# Nanobody design against a bacterial RNA-binding protein

Target, a bacterial RNA-binding protein (possibly one domain of it): MTSENYLSQTRELAGVPVNVTSYKIGDRFYCHVSSVDPGATIARVEAASSAAAETLALGKAAARLSGKRG

Starting nanobody, numbered sequentially along the chain: QVQLVESGGGLVQPGGSLRLSCVASGFTSSNYVMNWFRQAPGKEREFVAGVYSEYGYTYYADSVKGRFTVSRDDAKNTVYLQMNSLKPEDTGVYYCKRVDDKSPEPLWGQGTQVTVSS

The predicted pose of the binder on its target:
Amino acid sequence: MTSENYLSQTRELAGVPVNVTSYKIGDRFYCHVSSVDPGATIARVEAASSAAAETLALGKAAARLSGKRG
Amino acid sequence: QVQLVESGGGLVQPGGSLRLSCVASGFTSSNYVMNWFRQAPGKEREFVAGVYSEYGYTYYADSVKGRFTVSRDDAKNTVYLQMNSLKPEDTGVYYCKRVDDKSPEPLWGQGTQVTVSS
Repeated sequence: MTSENYLSQTRELAGVPVNVTSYKIGDRFYCHVSSVDPGATIARVEAASSAAAETLALGKAAARLSGKRG
Repeated sequence: QVQLVESGGGLVQPGGSLRLSCVASGFTSSNYVMNWFRQAPGKEREFVAGVYSEYGYTYYADSVKGRFTVSRDDAKNTVYLQMNSLKPEDTGVYYCKRVDDKSPEPLWGQGTQVTVSS
């Protein structure tokens, strides 16, 4: 299988700089959210669309970064 | 049939409180976010608060942090938005939005009107 629609962006999430990486393999969509420093994965999801994967990954990452305080 | 139904909106004075409900039905995924958005007349929808399904962890926009609380009742498939210390700028139509790993498109409820007026 070959990955397609690869996109990687740096964002700030809950005061933490993160890399948001999206891609597609076949009919499946993936999104990873990782810290910029030290580069550790915060969240990883698979979903039925690119938008769904990104939204879920960001929500999961936001929850993990700030859930201890809420 | 998948469905989201918001309720609990109304007219309230500044400083008052309301609790909104978002009832989800027909969903099979346990991997989801439920986000609240609001839209004032002439403005775009803006994120308010949300919850990720794992352990019910919540997150908030800066403008509502400390005033609004998201909670869940998993037995009723319901997400709540408790709104305290309401301000006129909180006025708008409040929507719940669900995104899960099985559906390619987000689902929006029909919205519930919140009006904060002195």

All structures and binding outcomes here are computed, and none has been measured.

## CDR1 and CDR2 along the target helix

The first mutant combines T58K, Y59R and V99G in the binder, and predicted affinity decreases sharply. In the starting design, T58 only grazes target S66 and G70, Y59 lies against target G59, A62 and A63, and V99 sits on target A52, T55 and L56. The mutant cannot be placed reliably. Losing two hydrophobic contact residues is a plausible cause, though the swaps are not separated.

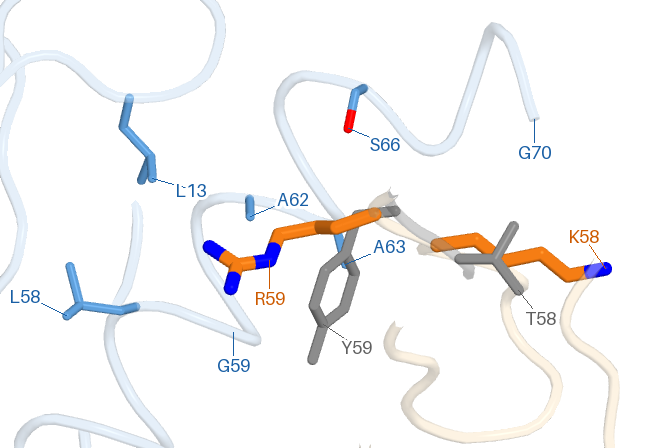
Y59R and T58K overlaid on the earlier pose near target G59, A62, A63 and S66, with old side chains gray, new ones orange and target residues blue. Each close-up shows one of several predicted models, with close polar atoms joined by dashes; the description keeps to bonds found in a majority of the models.

With S30R, N31L and V33L in CDR1, predicted affinity increases greatly. L31 rests against target L56, which N31 only brushed, and position 33 shifts its contact from target L56 to T55. Like S30, R30 makes no lasting contact. In CDR2, Y52 gains packing and a hydrogen bond to the backbone of target L56, Y55 reaches target A63, and Y59 leaves target G59 and A63. The leucines probably cover the helix better, but no swap can be credited alone. All three carry forward in the best design so far.

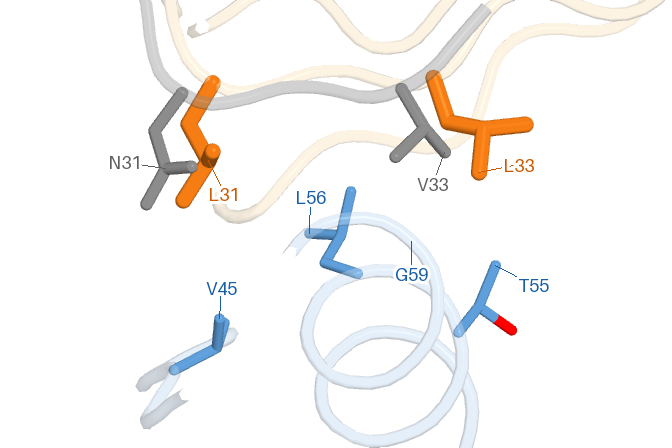
V33L and N31L beside target V45, T55, L56 and G59.

Y57L, in CDR2, brings a large decrease in predicted affinity. The tyrosine spans target A62, A63 and S66, whereas leucine keeps the alanines and loses S66. Hydrophobic character alone seems insufficient here, and the swap is dropped.

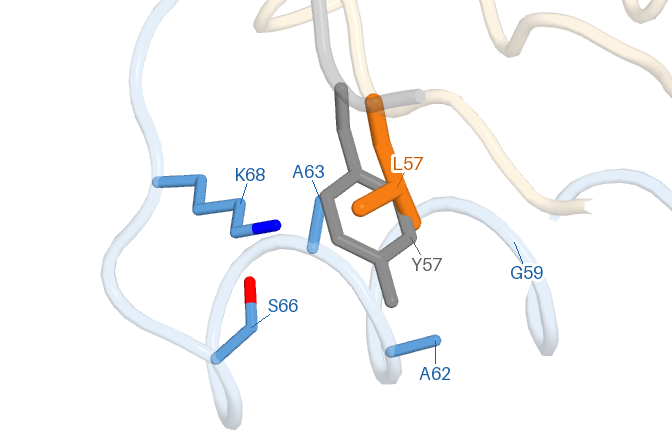
Y57L beside target A62, A63 and S66.

Predicted affinity also decreases with Y57S, so tyrosine stays. Of the same patch, the short serine reaches only target A63. It nevertheless costs less than leucine does, an order that the contacts do not explain.

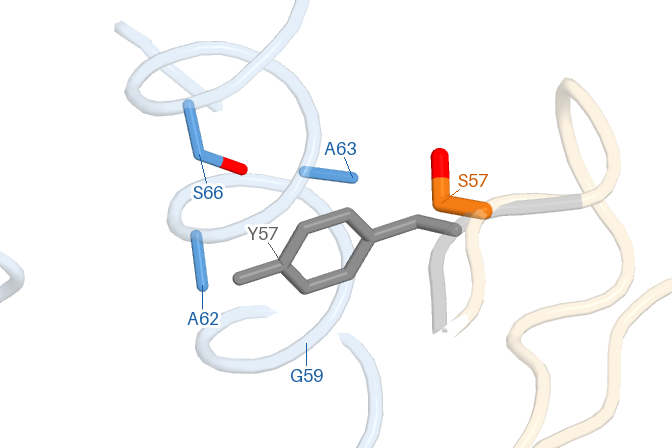
Y57S near target A62, A63 and S66.

Y52F, also in CDR2, increases predicted affinity. Phenylalanine keeps the ring against target G59 and K60 but gives up both the packing and the backbone hydrogen bond at target L56. Since glycine has no side chain, a flat ring can lie close to the helix here. The hydroxyl may cost more to bury than its bond repays, though the contacts alone do not explain the gain. F52 joins the CDR1 swaps in the best design so far.

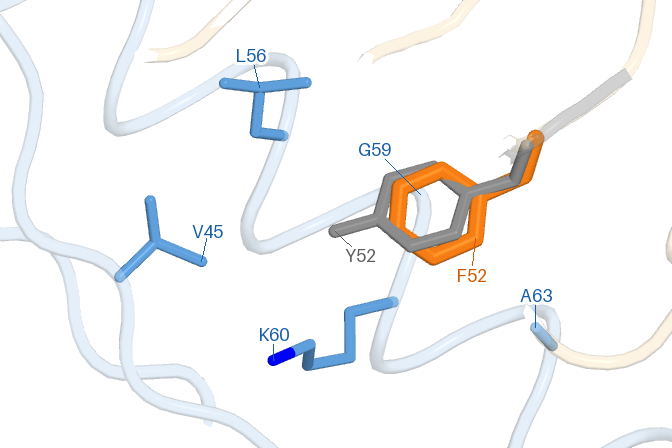
Y52F beside target L56, G59 and K60.

## The three loops across the helix and the A48 loop

Combining L33V, Y57F and E105P decreases predicted affinity steeply. V33 holds target T55 but loses the L56 contact that L33 now makes. F57 keeps the tyrosine's partners and adds target K68, while position 105 has no stable contact either way. Binder V99 also loses target L56, and binder P104 loses target A48. Thinner coverage of L56 may contribute, and none of the swaps is kept.

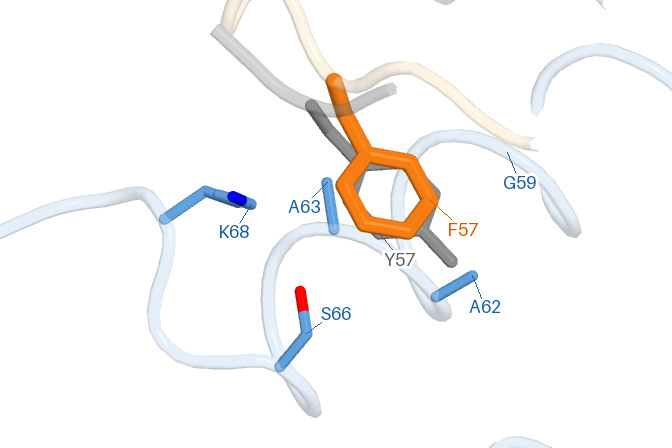
Y57F beside target A62, A63, S66 and K68.

For L33M with D101Y and P104L, predicted affinity decreases heavily. L33 normally covers target T55 and L56. In CDR3, D101 touches target A47 and forms a backbone-to-backbone hydrogen bond with A48, while P104 rests on target A48 and bonds to S49 through a backbone group. No dependable binding arrangement emerges for the mutant, perhaps because the bulkier CDR3 residues disturb this close fit.

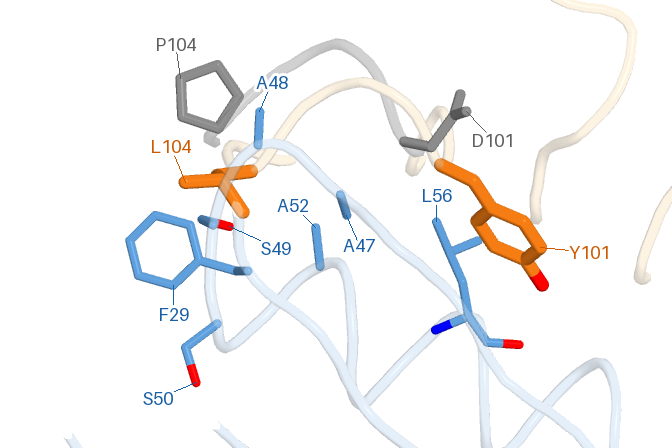
D101Y and P104L overlaid on the earlier pose near target A47, A48 and S49.

V99P by itself causes a large decrease in predicted affinity. Valine nestles against target A52, T55 and L56, but with proline the binder's placement becomes uncertain. Proline removes a backbone NH and restricts the chain, so it may distort the base of CDR3 as well as changing the packing.

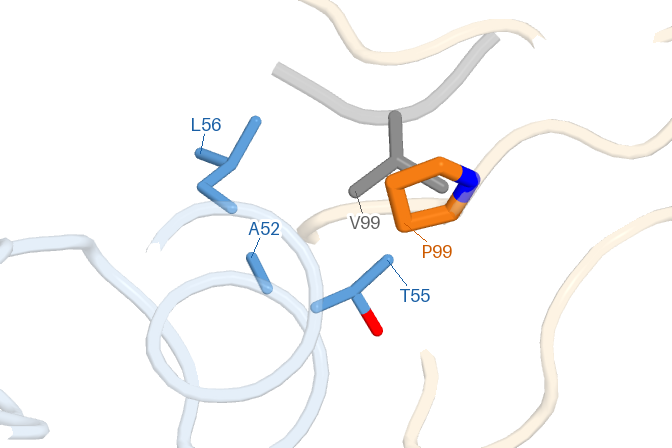
V99P near target A52, T55 and L56.

When Y57F is made alone, predicted affinity decreases sharply. The ring still meets target A62, A63 and S66, and binder F52 gains target L56. However, binder E54 loses its salt bridge to target K60, and binder Y55 loses its contact with target A63 and its hydrogen bond to R64. The hydroxyl of Y57 may help position CDR2. The same chemical change thus has opposite predicted effects at positions 52 and 57.

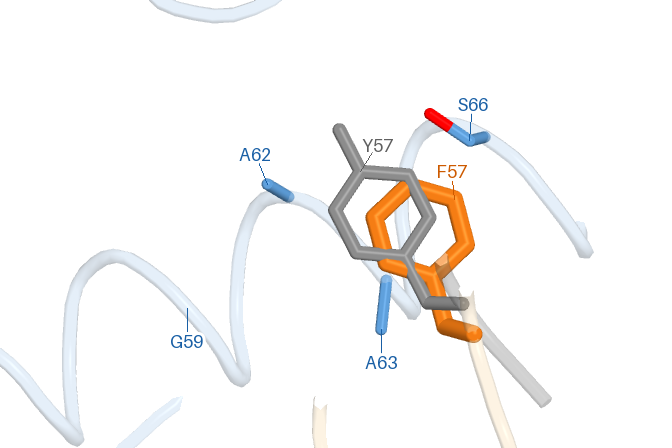
Y57F beside target G59, A62, A63 and S66.

The mutant carrying Y57S, D100F and P104T shows a large decrease in predicted affinity. It replaces the ring over target A62, A63 and S66, the proline at target A48 and S49, and an aspartate that only skims target A52 and L56. Its position on the target is unresolved. Y57S is unfavorable alone in an earlier design, but the share of each swap here is unknown.

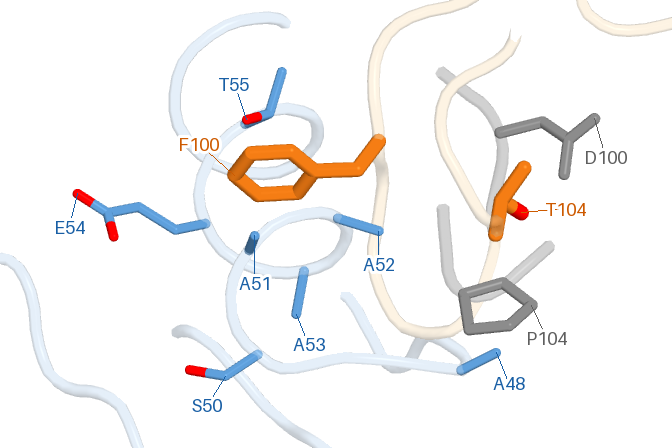
D100F and P104T overlaid on the earlier pose near target A48, A52 and T55.

Predicted affinity decreases greatly with L33R. Arginine makes a hydrogen bond to the backbone of target T55 in place of leucine's packing against T55 and L56, and the salt bridge from binder E54 to target K60 disappears. The new bond probably cannot pay for putting a charge on this largely nonpolar patch.

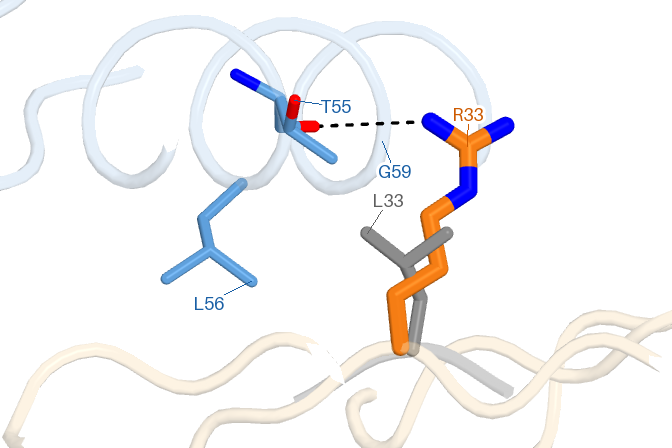
L33R beside target T55, L56 and G59.

Together, F52Y, Y57R and D100S decrease predicted affinity by a wide margin. They restore the hydroxyl on the ring at target G59 and K60, put a charge where Y57 covers target A62, A63 and S66, and shorten a residue that lightly touches target A52 and L56. The modelled complex is too uncertain to assign new contacts. Reversing a favorable swap while losing Y57 could account for the result.

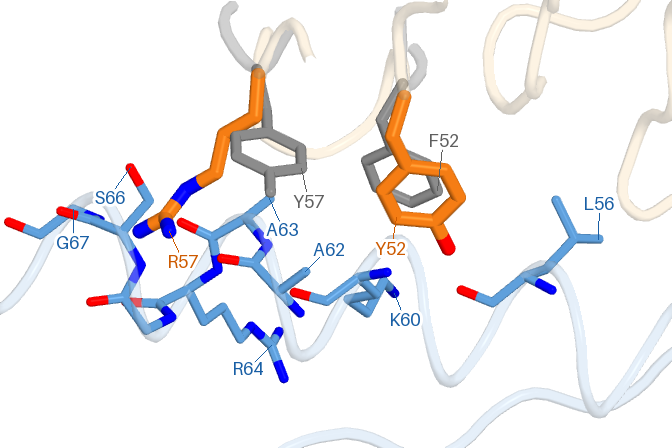
Y57R and F52Y overlaid on the earlier pose near target K60, A62, A63 and S66.

Y32H, K102Y and P104L produce a steep decrease in predicted affinity. Positions 32 and 102 remain marginal, at target L56 and A48 respectively. L104 still rests on target A48, but the backbone hydrogen bond to target S49 passes to binder S103. Binder F52 gains target L56, while Y55 loses its hydrogen bond to target R64. Proline may help hold CDR3 in shape, although its effect is not isolated.

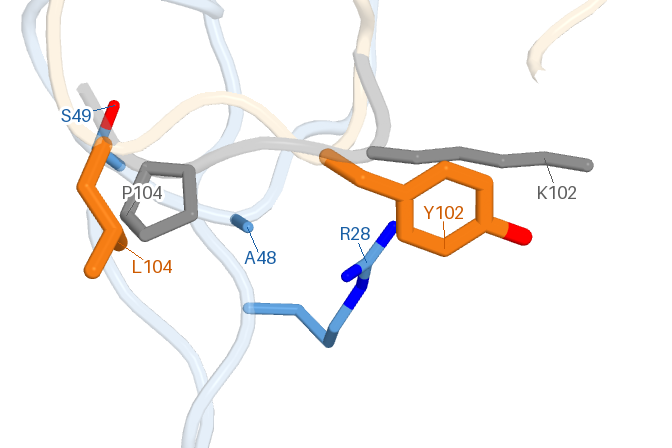
P104L and K102Y near target R28, A48 and S49.

## CDR2 and CDR3 from target A47 to S66

With F52E, Y55E and Y57R, predicted affinity decreases drastically. The original rings cover target G59 and K60, A63 and R64, and A62, A63 and S66, respectively, with Y55 also hydrogen-bonding to R64. The mutant has no well-defined placement. Although glutamates could in principle pair with target K60 and R64, charged side chains seem poor substitutes for rings over this alanine-rich stretch.

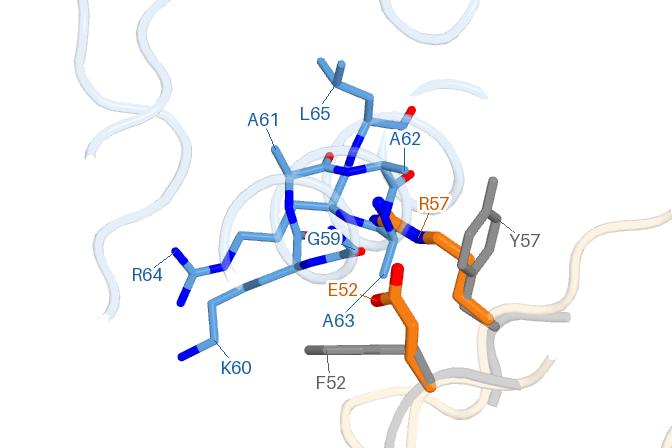
Y57R and F52E overlaid on the earlier pose near target G59, K60, A62 and A63.

A large decrease in predicted affinity follows L33I, Y57D and V99S. Isoleucine preserves the contacts with target T55 and L56. D57, however, keeps only target A63, and S99 loses target A52 and merely brushes T55 and L56. Binder Y55 also leaves target A63. The small polar replacements probably leave too much of the helix uncovered.

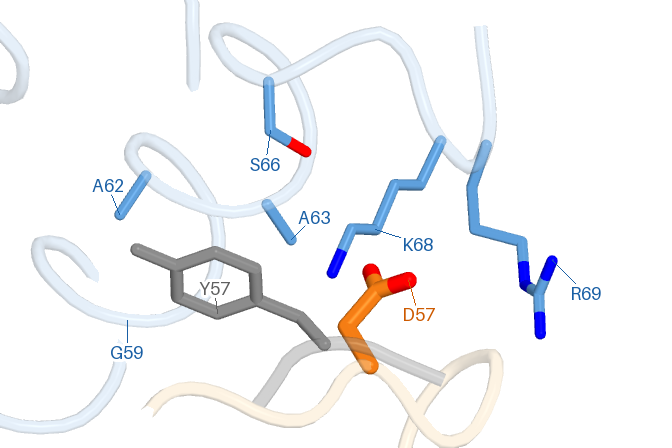
Y57D near target A62, A63 and S66.

The swaps E54R, V99I and S103D decrease predicted affinity strongly. R54 loses the salt bridge to target K60 and finds no lasting partner, as might be expected of a positive charge near lysine. I99 keeps target A52 and T55 but loses L56 despite its extra carbon. Position 103 stays at the fringe of target A48 and A52. Either loss could matter.

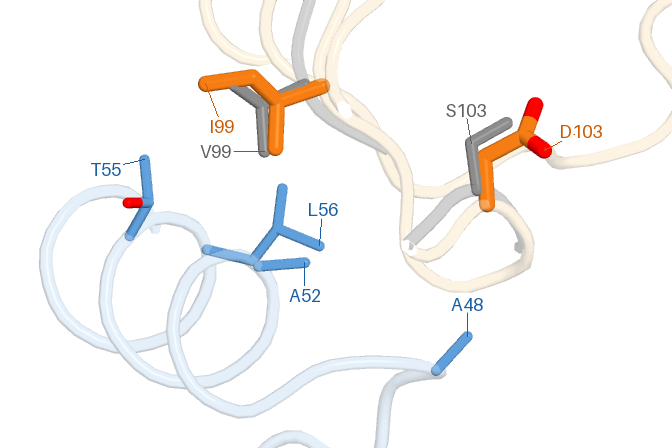
V99I and S103D near target A48, A52, T55 and L56.

Predicted affinity decreases substantially for E54I with V99T and D101G. I54 cannot form the salt bridge to target K60, and T99 retains target A52 and T55 but not L56. G101 keeps the backbone hydrogen bond to target A48, which needs no side chain, but loses target A47. Binder Y55 lets go of target R64, while F52 gains target L56. The losses are too widespread to pin on one swap.

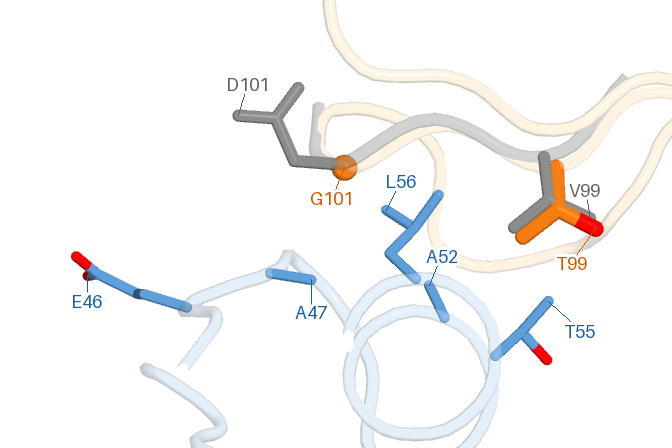
V99T and D101G near target A47, A52, T55 and L56.

Introducing V99Y, D100Y and S103I into CDR3 decreases predicted affinity sharply. V99 fits against target A52, T55 and L56, while D100 only grazes target A52 and L56, and S103 target A48 and A52. No credible placement is found with the larger side chains, which may crowd the space between loop and helix.

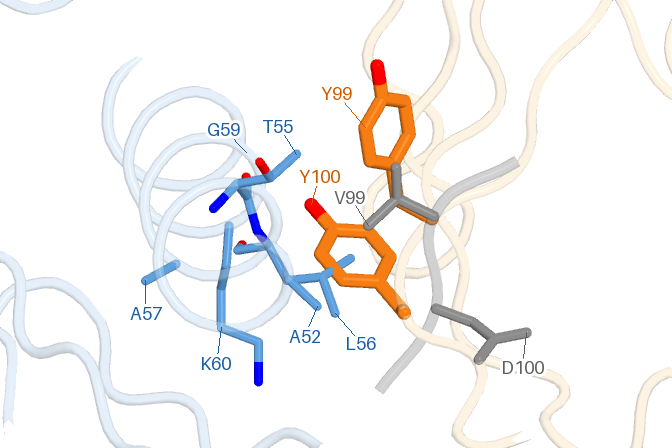
V99Y and D100Y overlaid on the earlier pose near target A52, T55 and L56.

Y57N gives a large decrease in predicted affinity. Asparagine keeps target A63, reaches K68 and hydrogen-bonds to S66, but loses the ring's packing against A62 and S66. Binder F52 gains target L56 and binder E54 leans on target K60, while L33 loses target T55. The new hydrogen bond apparently does not replace what the whole tyrosine provides.

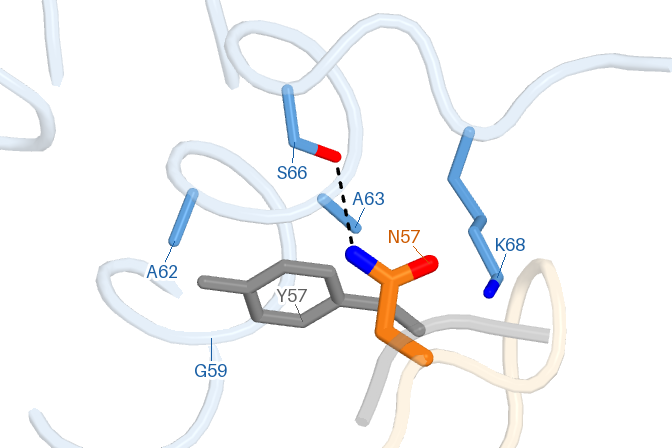
Y57N beside target A62, A63, S66 and K68.

## The interface as a whole

The best design overall carries S30R, N31L, V33L and Y52F. Its predicted affinity is far higher than that of the starting nanobody, and its interface is modelled with confidence.

Final sequence: QVQLVESGGGLVQPGGSLRLSCVASGFTSRLYLMNWFRQAPGKEREFVAGVFSEYGYTYYADSVKGRFTVSRDDAKNTVYLQMNSLKPEDTGVYYCKRVDDKSPEPLWGQGTQVTVSS

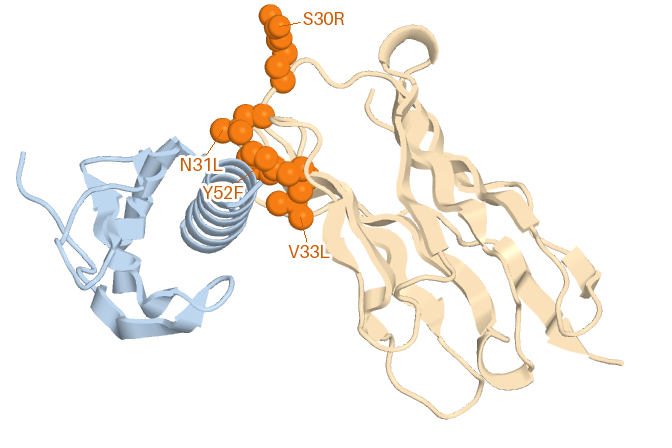
The whole final complex, with the target pale blue, the binder pale orange and the side chains that differ from the start as orange spheres.

The predictions favor compact hydrophobic side chains around target L56. Binder L31 meets target V45 and L56, L33 covers T55 and L56, and V99 sits against A52, T55 and L56. The leucines arrive together with R30, so their separate gains are unknown. Every mutant that replaces V99 fares worse, though only proline is tested alone.

Farther along the helix, the predictions favor aromatic rings: phenylalanine at binder position 52 over target G59 and K60, and tyrosine at 57 over target A62, A63 and S66. Binder Y55 lies against target A63 and R64 and hydrogen-bonds to R64, and the acidic binder E54 pairs with target K60. At the other end, binder D101 and P104 hold target A47 to S49 through close packing and backbone hydrogen bonds. Support for Y55, E54, D101 and P104 comes only from their contacts and from combined swaps.

The changes to avoid, according to these predictions, are arginine at binder position 33, proline at 99 and replacement of Y57, even by phenylalanine. Combinations that add bulk to CDR3 or put charges in place of the CDR2 rings are also disfavored, as is trading packing for a new hydrogen bond at positions 33 or 57.